User: A tyrosine in a loop of a DUF4468 domain-containing protein from Coraliomargarita lies against the third helix of a 68-residue minibinder.

The target is: MFTLFLVLPITLIAQTTERGEASHLKGINYLYMNVDTSLAPRITSAERLDISDIVELQLRRADINLRPYVMNAPQTNVPLVEVSIKVAQSRSVDNYELTLKVFDYVTIDRNKQRTIATIYEMQRESVPTPDDLSSLKSKLRELMSDFVTAFEKQNP

The starting binder is: MRYYLTADEYRARIERIRERLRAKLERGEITEAQFEAAMRFLDEHFDQVSTLAQFMYILAQLENILSQ

Modelled complex:
Amino acid sequence: MFTLFLVLPITLIAQTTERGEASHLKGINYLYMNVDTSLAPRITSAERLDISDIVELQLRRADINLRPYVMNAPQTNVPLVEVSIKVAQSRSVDNYELTLKVFDYVTIDRNKQRTIATIYEMQRESVPTPDDLSSLKSKLRELMSDFVTAFEKQNP
Amino acid sequence: MRYYLTADEYRARIERIRERLRAKLERGEITEAQFEAAMRFLDEHFDQVSTLAQFMYILAQLENILSQ
Repeated sequence: MFTLFLVLPITLIAQTTERGEASHLKGINYLYMNVDTSLAPRITSAERLDISDIVELQLRRADINLRPYVMNAPQTNVPLVEVSIKVAQSRSVDNYELTLKVFDYVTIDRNKQRTIATIYEMQRESVPTPDDLSSLKSKLRELMSDFVTAFEKQNP
Repeated sequence: MRYYLTADEYRARIERIRERLRAKLERGEITEAQFEAAMRFLDEHFDQVSTLAQFMYILAQLENILSQ
């Protein structure tokens, strides 16, 4: 009986890994959005735009309000959702890791200093093909669906 | 639509921040110690800014330095 359950957790390692408390998403009215492909150099600028469009569409379809980031805007309580795509450690097969992080402003109680902290994180692996990003995009949509589900649970 | 800025674009924005810090020092709005700490922070940490989260972190740390 324990052997079967141990095998099941091992097979689930290939799915979305969630870190941080989902309750930290409660009360978010607006999000900034960004896609970072700086650690996946084979992804072109055009492909990054396609990836960014997928992320944006999934959030907008869920009625999650997105706000344009203005570099000189006054400070606001608008967290950032950032999707990062990174090439995995192995060079024998190009394998992408997809990470979704929510960053927010926090105040350190001890000294009242403000900083940016990750308040929520999800991660998922993909097995990319050499000729296109269809597998990556499919896994990205699954990641975004999991995030939207968690977000909507906290903001009904 | 949101576009990821390039490292060069973040670097250009950091250069504008340096110009504003110099102007603040000249106007007496910040002390020489605050100016030197802010410039040292920018020099040591931020040639490698490549994400929006990293840029937002820089802005938060500058606010901390200038409030001391």

What surrounds that tyrosine?

Reply: It is target Y69, with M71 in the same loop and L80, Y105 and I116 on nearby strands. Every structure and effect on binding here is computed, not measured.

User: The first round changes L to E at position 59. Is that a gain, a loss or neutral?

Reply: A predicted gain. On the binder's third helix, L59 only grazes target Y69, whereas E59 hydrogen-bonds to it. A carboxylate suits a tyrosine hydroxyl, which probably explains the improvement. This variant becomes the running best.

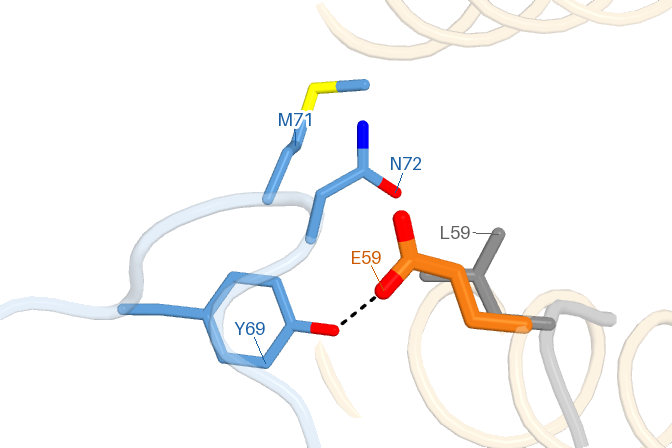
L to E at position 59 near target Y69, M71 and N72, with the old side chain gray, the new one orange and target residues blue. Dashes in these pictures mark polar contacts in a single prediction; a bond that most other predictions lack is treated as absent in the text.

User: Is binding enhanced by Y to A at position 4?

Reply: Yes, it is predicted to be. In the binder's opening loop, Y4 rests against target R48; A4 keeps that contact and adds a backbone hydrogen bond to it. The smaller side chain may let the backbone approach, although binder Y3 loses its hydrogen bond to target R60. A4 is carried forward.

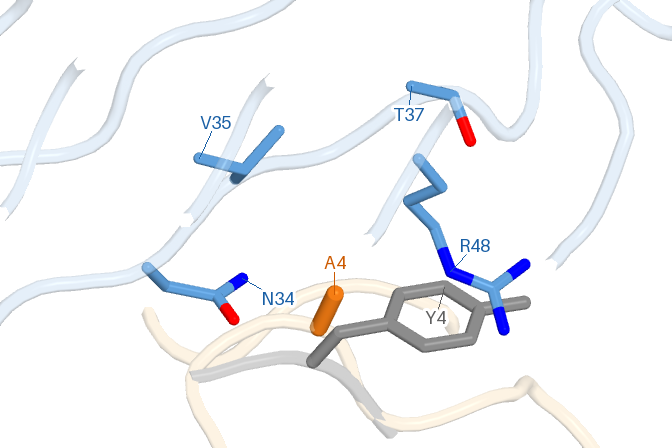
Y to A at position 4, with target N34, V35 and R48.

User: Do A to E at position 23, Y to E at position 57 and A to V at position 60 together raise affinity over the running best?

Reply: Yes, modelled affinity rises. Position 23, on the first helix, makes no lasting contact either way, and position 57, on the third, still touches target I116. Where A60 skims target Y105 and R114, the larger V60 sits against both and T115. Binder Y3 regains its bond to target R60, and binder L5 adds a backbone bond to target R48. Fuller packing may help, but no replacement is isolated. All three stay.

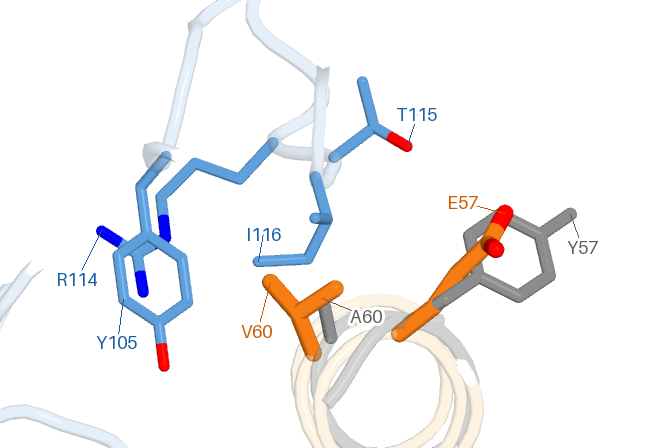
A to V at position 60 and Y to E at position 57, with target Y105, R114, T115 and I116.

User: How would you label E to P at position 59?

Reply: A large predicted loss. P59 touches target P74 but gives up the bond to Y69 and the packing against Y69 and M71. Proline may also distort the helix, and the binder's opening loop loses contacts with target V35 and R48. E59 stays.

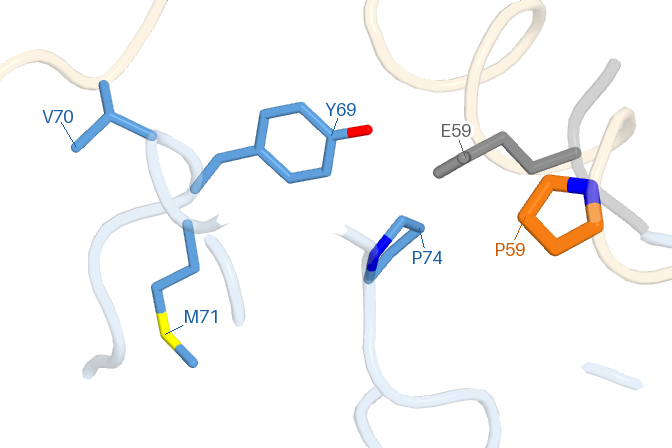
E to P at position 59, with target Y69, M71 and P74.

User: Does T to S at position 51 enhance binding?

Reply: No, predicted binding is essentially unaltered. In the loop before the third helix, either side chain touches target D36. Serine adds a hydrogen bond to target E82 without evident benefit, so T51 remains.

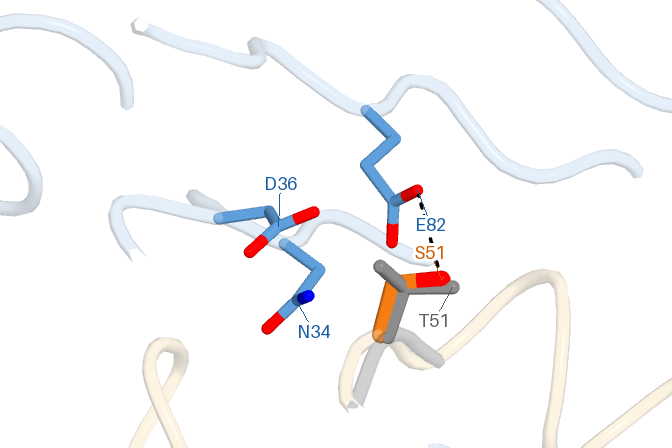
T to S at position 51, with target D36 and E82.

User: Does E to Y at position 59 beat the running best on affinity?

Reply: No, computed affinity is diminished. Y59 bonds to the backbone of target N72 and touches P74, while binder E57 gains bonds to target T115 and the I116 backbone. These apparently fail to make up for leaving Y69 and M71, and the replacement is dropped.

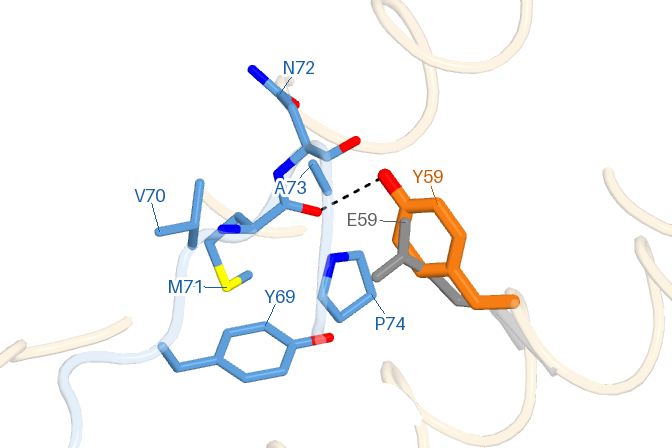
E to Y at position 59, with target Y69, M71, N72 and P74.

User: The next round combines A to E at position 4, Y to H at position 10 and M to V at position 56. Gain, loss or neutral?

Reply: A large predicted loss. Beforehand, binder A4 meets target R48, binder Y10 on the first helix bonds to target N34, and binder M56 on the third nestles among target Y32, Y69, L80, Y105 and I116. The variant cannot be placed reliably, so its contacts are unknown. Valine may underfill that hydrophobic patch, but blame cannot be assigned. None is kept.

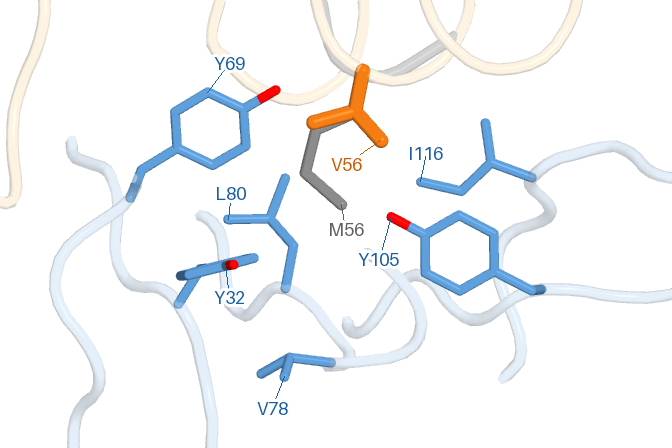
M to V at position 56, with target Y32, Y69, L80, Y105 and I116.

User: Is binding improved by M to W at position 56?

Reply: No, it is expected to be greatly diminished. W56 keeps most of methionine's partners but trades target Y69 for P79. Binder F55 also loses target Y69 and M71, and binder E59 loses its bond to Y69. The rigid, bulky ring probably crowds a space that flexible methionine fits. M56 stays.

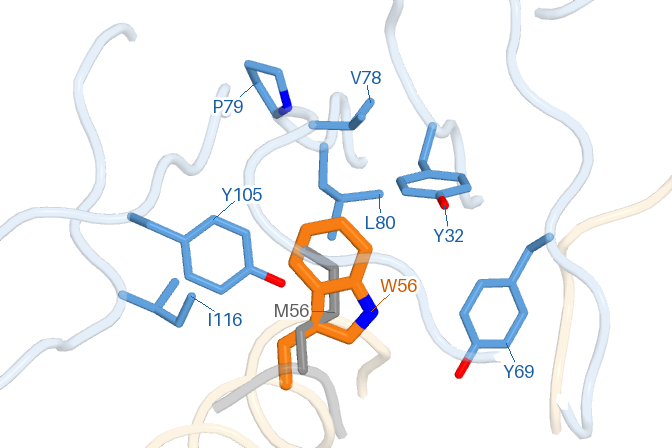
M to W at position 56, with target Y32, Y69, P79, L80, Y105 and I116.

User: Do A to D at position 4, R to F at position 13 and R to K at position 16 give higher affinity than the running best?

Reply: No, predicted affinity is comparable. D4 still touches target R48 but loses the backbone bond, and no salt bridge appears. On the first helix, F13 meets target M71 as R13 does, while K16 loses that contact. Binder Y3 also loses its backbone pairing with target V35. Individual effects could cancel, and the set is not adopted.

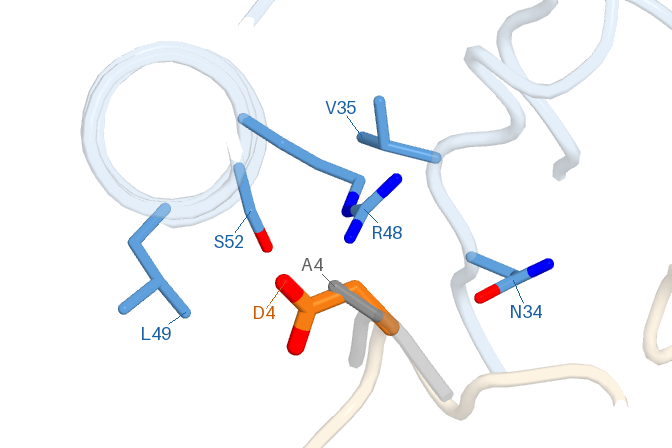
A to D at position 4, with target N34, V35, R48 and S52.

User: What label fits E to D at position 57?

Reply: Neutral, by prediction. Both acids lie against target I116, so the extra length seems unimportant. E57 remains.

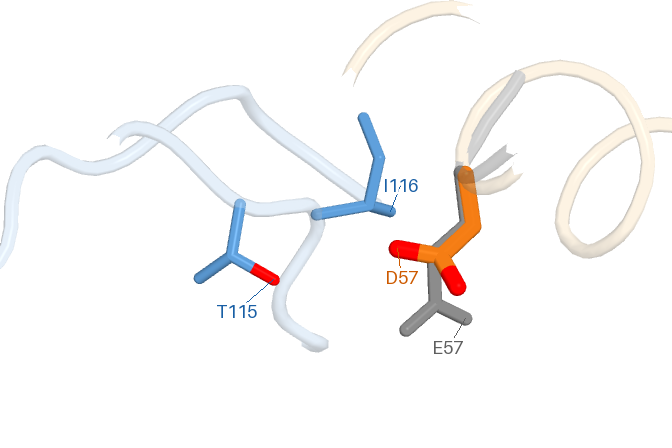
E to D at position 57, with target T115 and I116.

User: Does E to Q at position 63 strengthen binding?

Reply: No, modelled binding hardly changes. On the third helix, the salt bridge from E63 to target R114 becomes a hydrogen bond from Q63, suggesting that a polar partner suffices without the charge. E63 is retained.

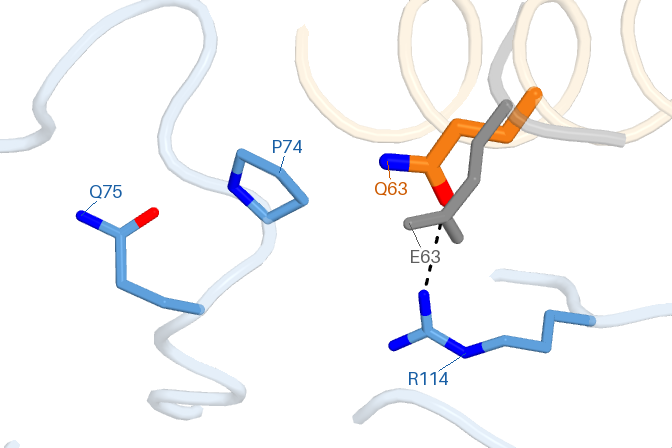
E to Q at position 63, with target Q75 and R114.

User: Is affinity above the running best with R to Y at position 2, Y to H at position 3 and L to H at position 52?

Reply: No, predicted affinity falls steeply, and the binder shifts position. Unlike the unengaged R2, Y2 lies along target E56, R60 and L66 to P68, bonding to R60. Binder Y3 touches target M33 and E56 and bonds to V35 and R60, but H3 merely brushes Y69. On the third helix, H52 touches target Y32 and Y69, lacking leucine's contacts with N34, L80 and E82. The opening loop also leaves target R48. Lost anchors probably outweigh the new contacts, though the replacements cannot be separated. All are discarded.

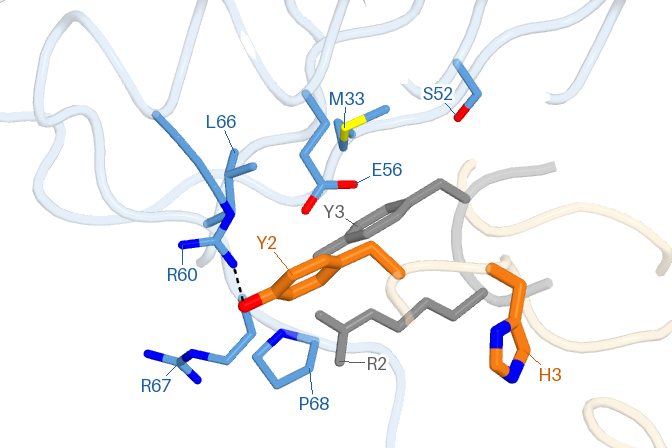
Y to H at position 3 and R to Y at position 2, with target M33, E56, R60 and P68.

User: How do you class R to K at position 16 alone?

Reply: As neutral in the predictions. K16 loses arginine's contact with target M71, and binder L5 loses its backbone bond to target R48. Neither seems essential. R16 stays.

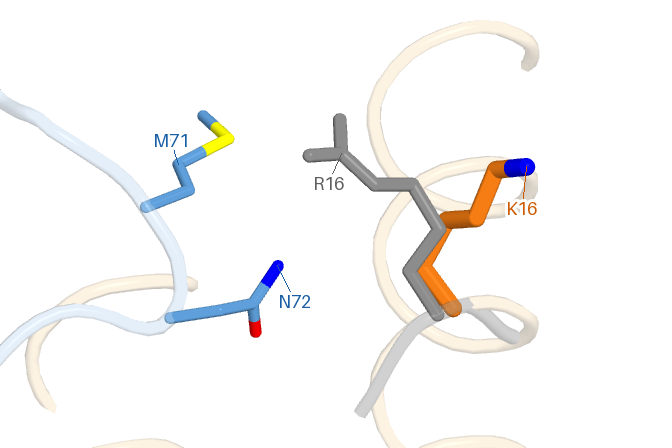
R to K at position 16, with target M71 and N72.

User: Is binding enhanced by E to S at position 59?

Reply: No, computed binding is much diminished. S59 only grazes target P74 and is probably too short to reach Y69. Like leucine, proline and tyrosine, it lacks glutamate's bond there and fares worse. E59 is kept.

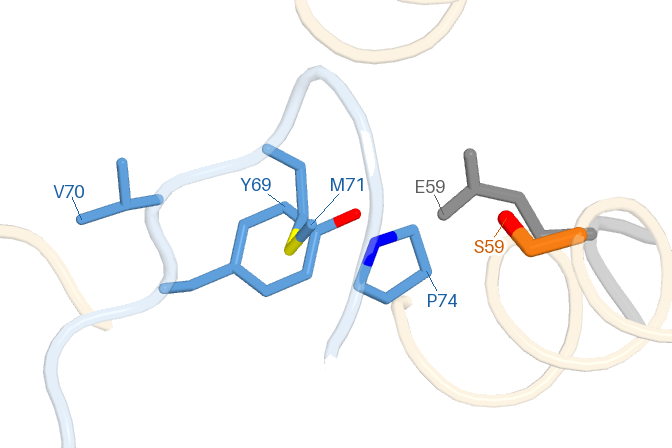
E to S at position 59, with target Y69, M71 and P74.

User: Does Y to F at position 10 improve on the running best's affinity?

Reply: Yes, predicted affinity is enhanced. Without the hydroxyl, F10 loses the hydrogen bond to target N34 and scarcely touches it. The backbones of binder A4 and L5 now bond to N34, and that of binder Y3 to target S52, though L5 lets go of target R48. Removing the hydroxyl may free N34 for the opening loop. F10 is carried forward.

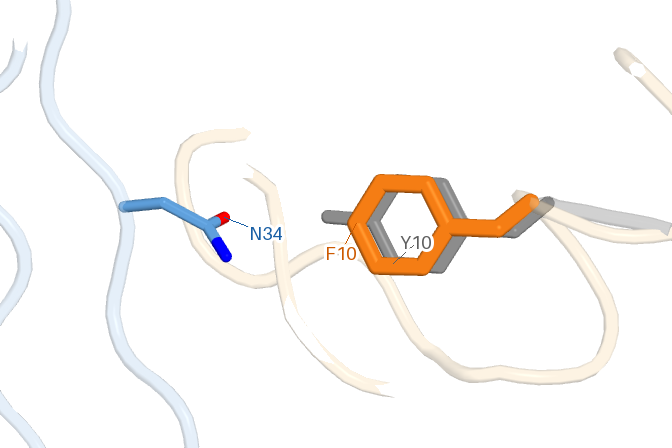
Y to F at position 10, with target N34.

User: Gain, loss or neutral for I to L at position 17?

Reply: Predicted neutral. Either hydrophobic side chain on the first helix meets target M71, and an added contact from binder R20 to M71 brings no clear benefit. I17 remains.

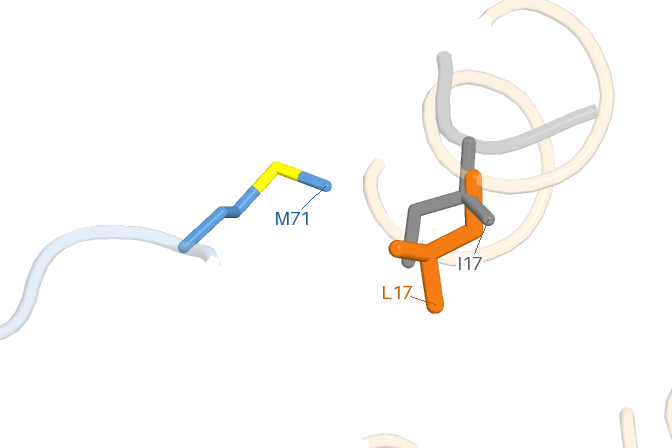
I to L at position 17, with target M71.

User: Which design is best overall?

Reply: The one carrying A4, F10, E23, E57, E59 and V60. Its modelled interface is confident, and its predicted binding is far better than the starting design's.

Its sequence is: MRYALTADEFRARIERIRERLREKLERGEITEAQFEAAMRFLDEHFDQVSTLAQFMEIEVQLENILSQ

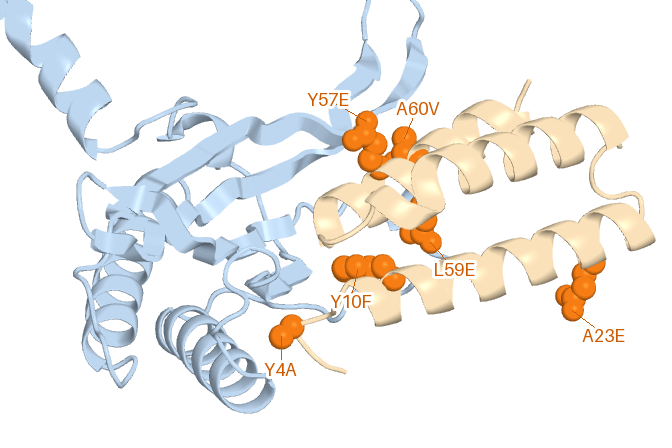
The final complex, with the target pale blue, the binder pale orange and side chains that differ from the start as orange spheres.

User: What does this target want from a binder?

Reply: The predictions favor a third helix presenting glutamate at 59 to target Y69 and flexible, hydrophobic methionine at 56 to Y69, L80, Y105 and I116. Binder L52, F55 and V60 extend that hydrophobic face, though none is tested alone. In the opening loop, they favor alanine at 4 and a backbone free to bond with target N34, V35 and R48, with binder Y3 reaching target R60 and phenylalanine nearby at 10. Binder positions 16, 17, 51, 57 and 63 tolerate the conservative replacements tried.

The predictions disfavor proline, serine, tyrosine or leucine at 59, tryptophan at 56, tyrosine at 4 or 10, and combinations that disturb binder Y3 and L52 together. An extra hydrogen bond is not enough in itself, particularly when it costs the contact with target Y69.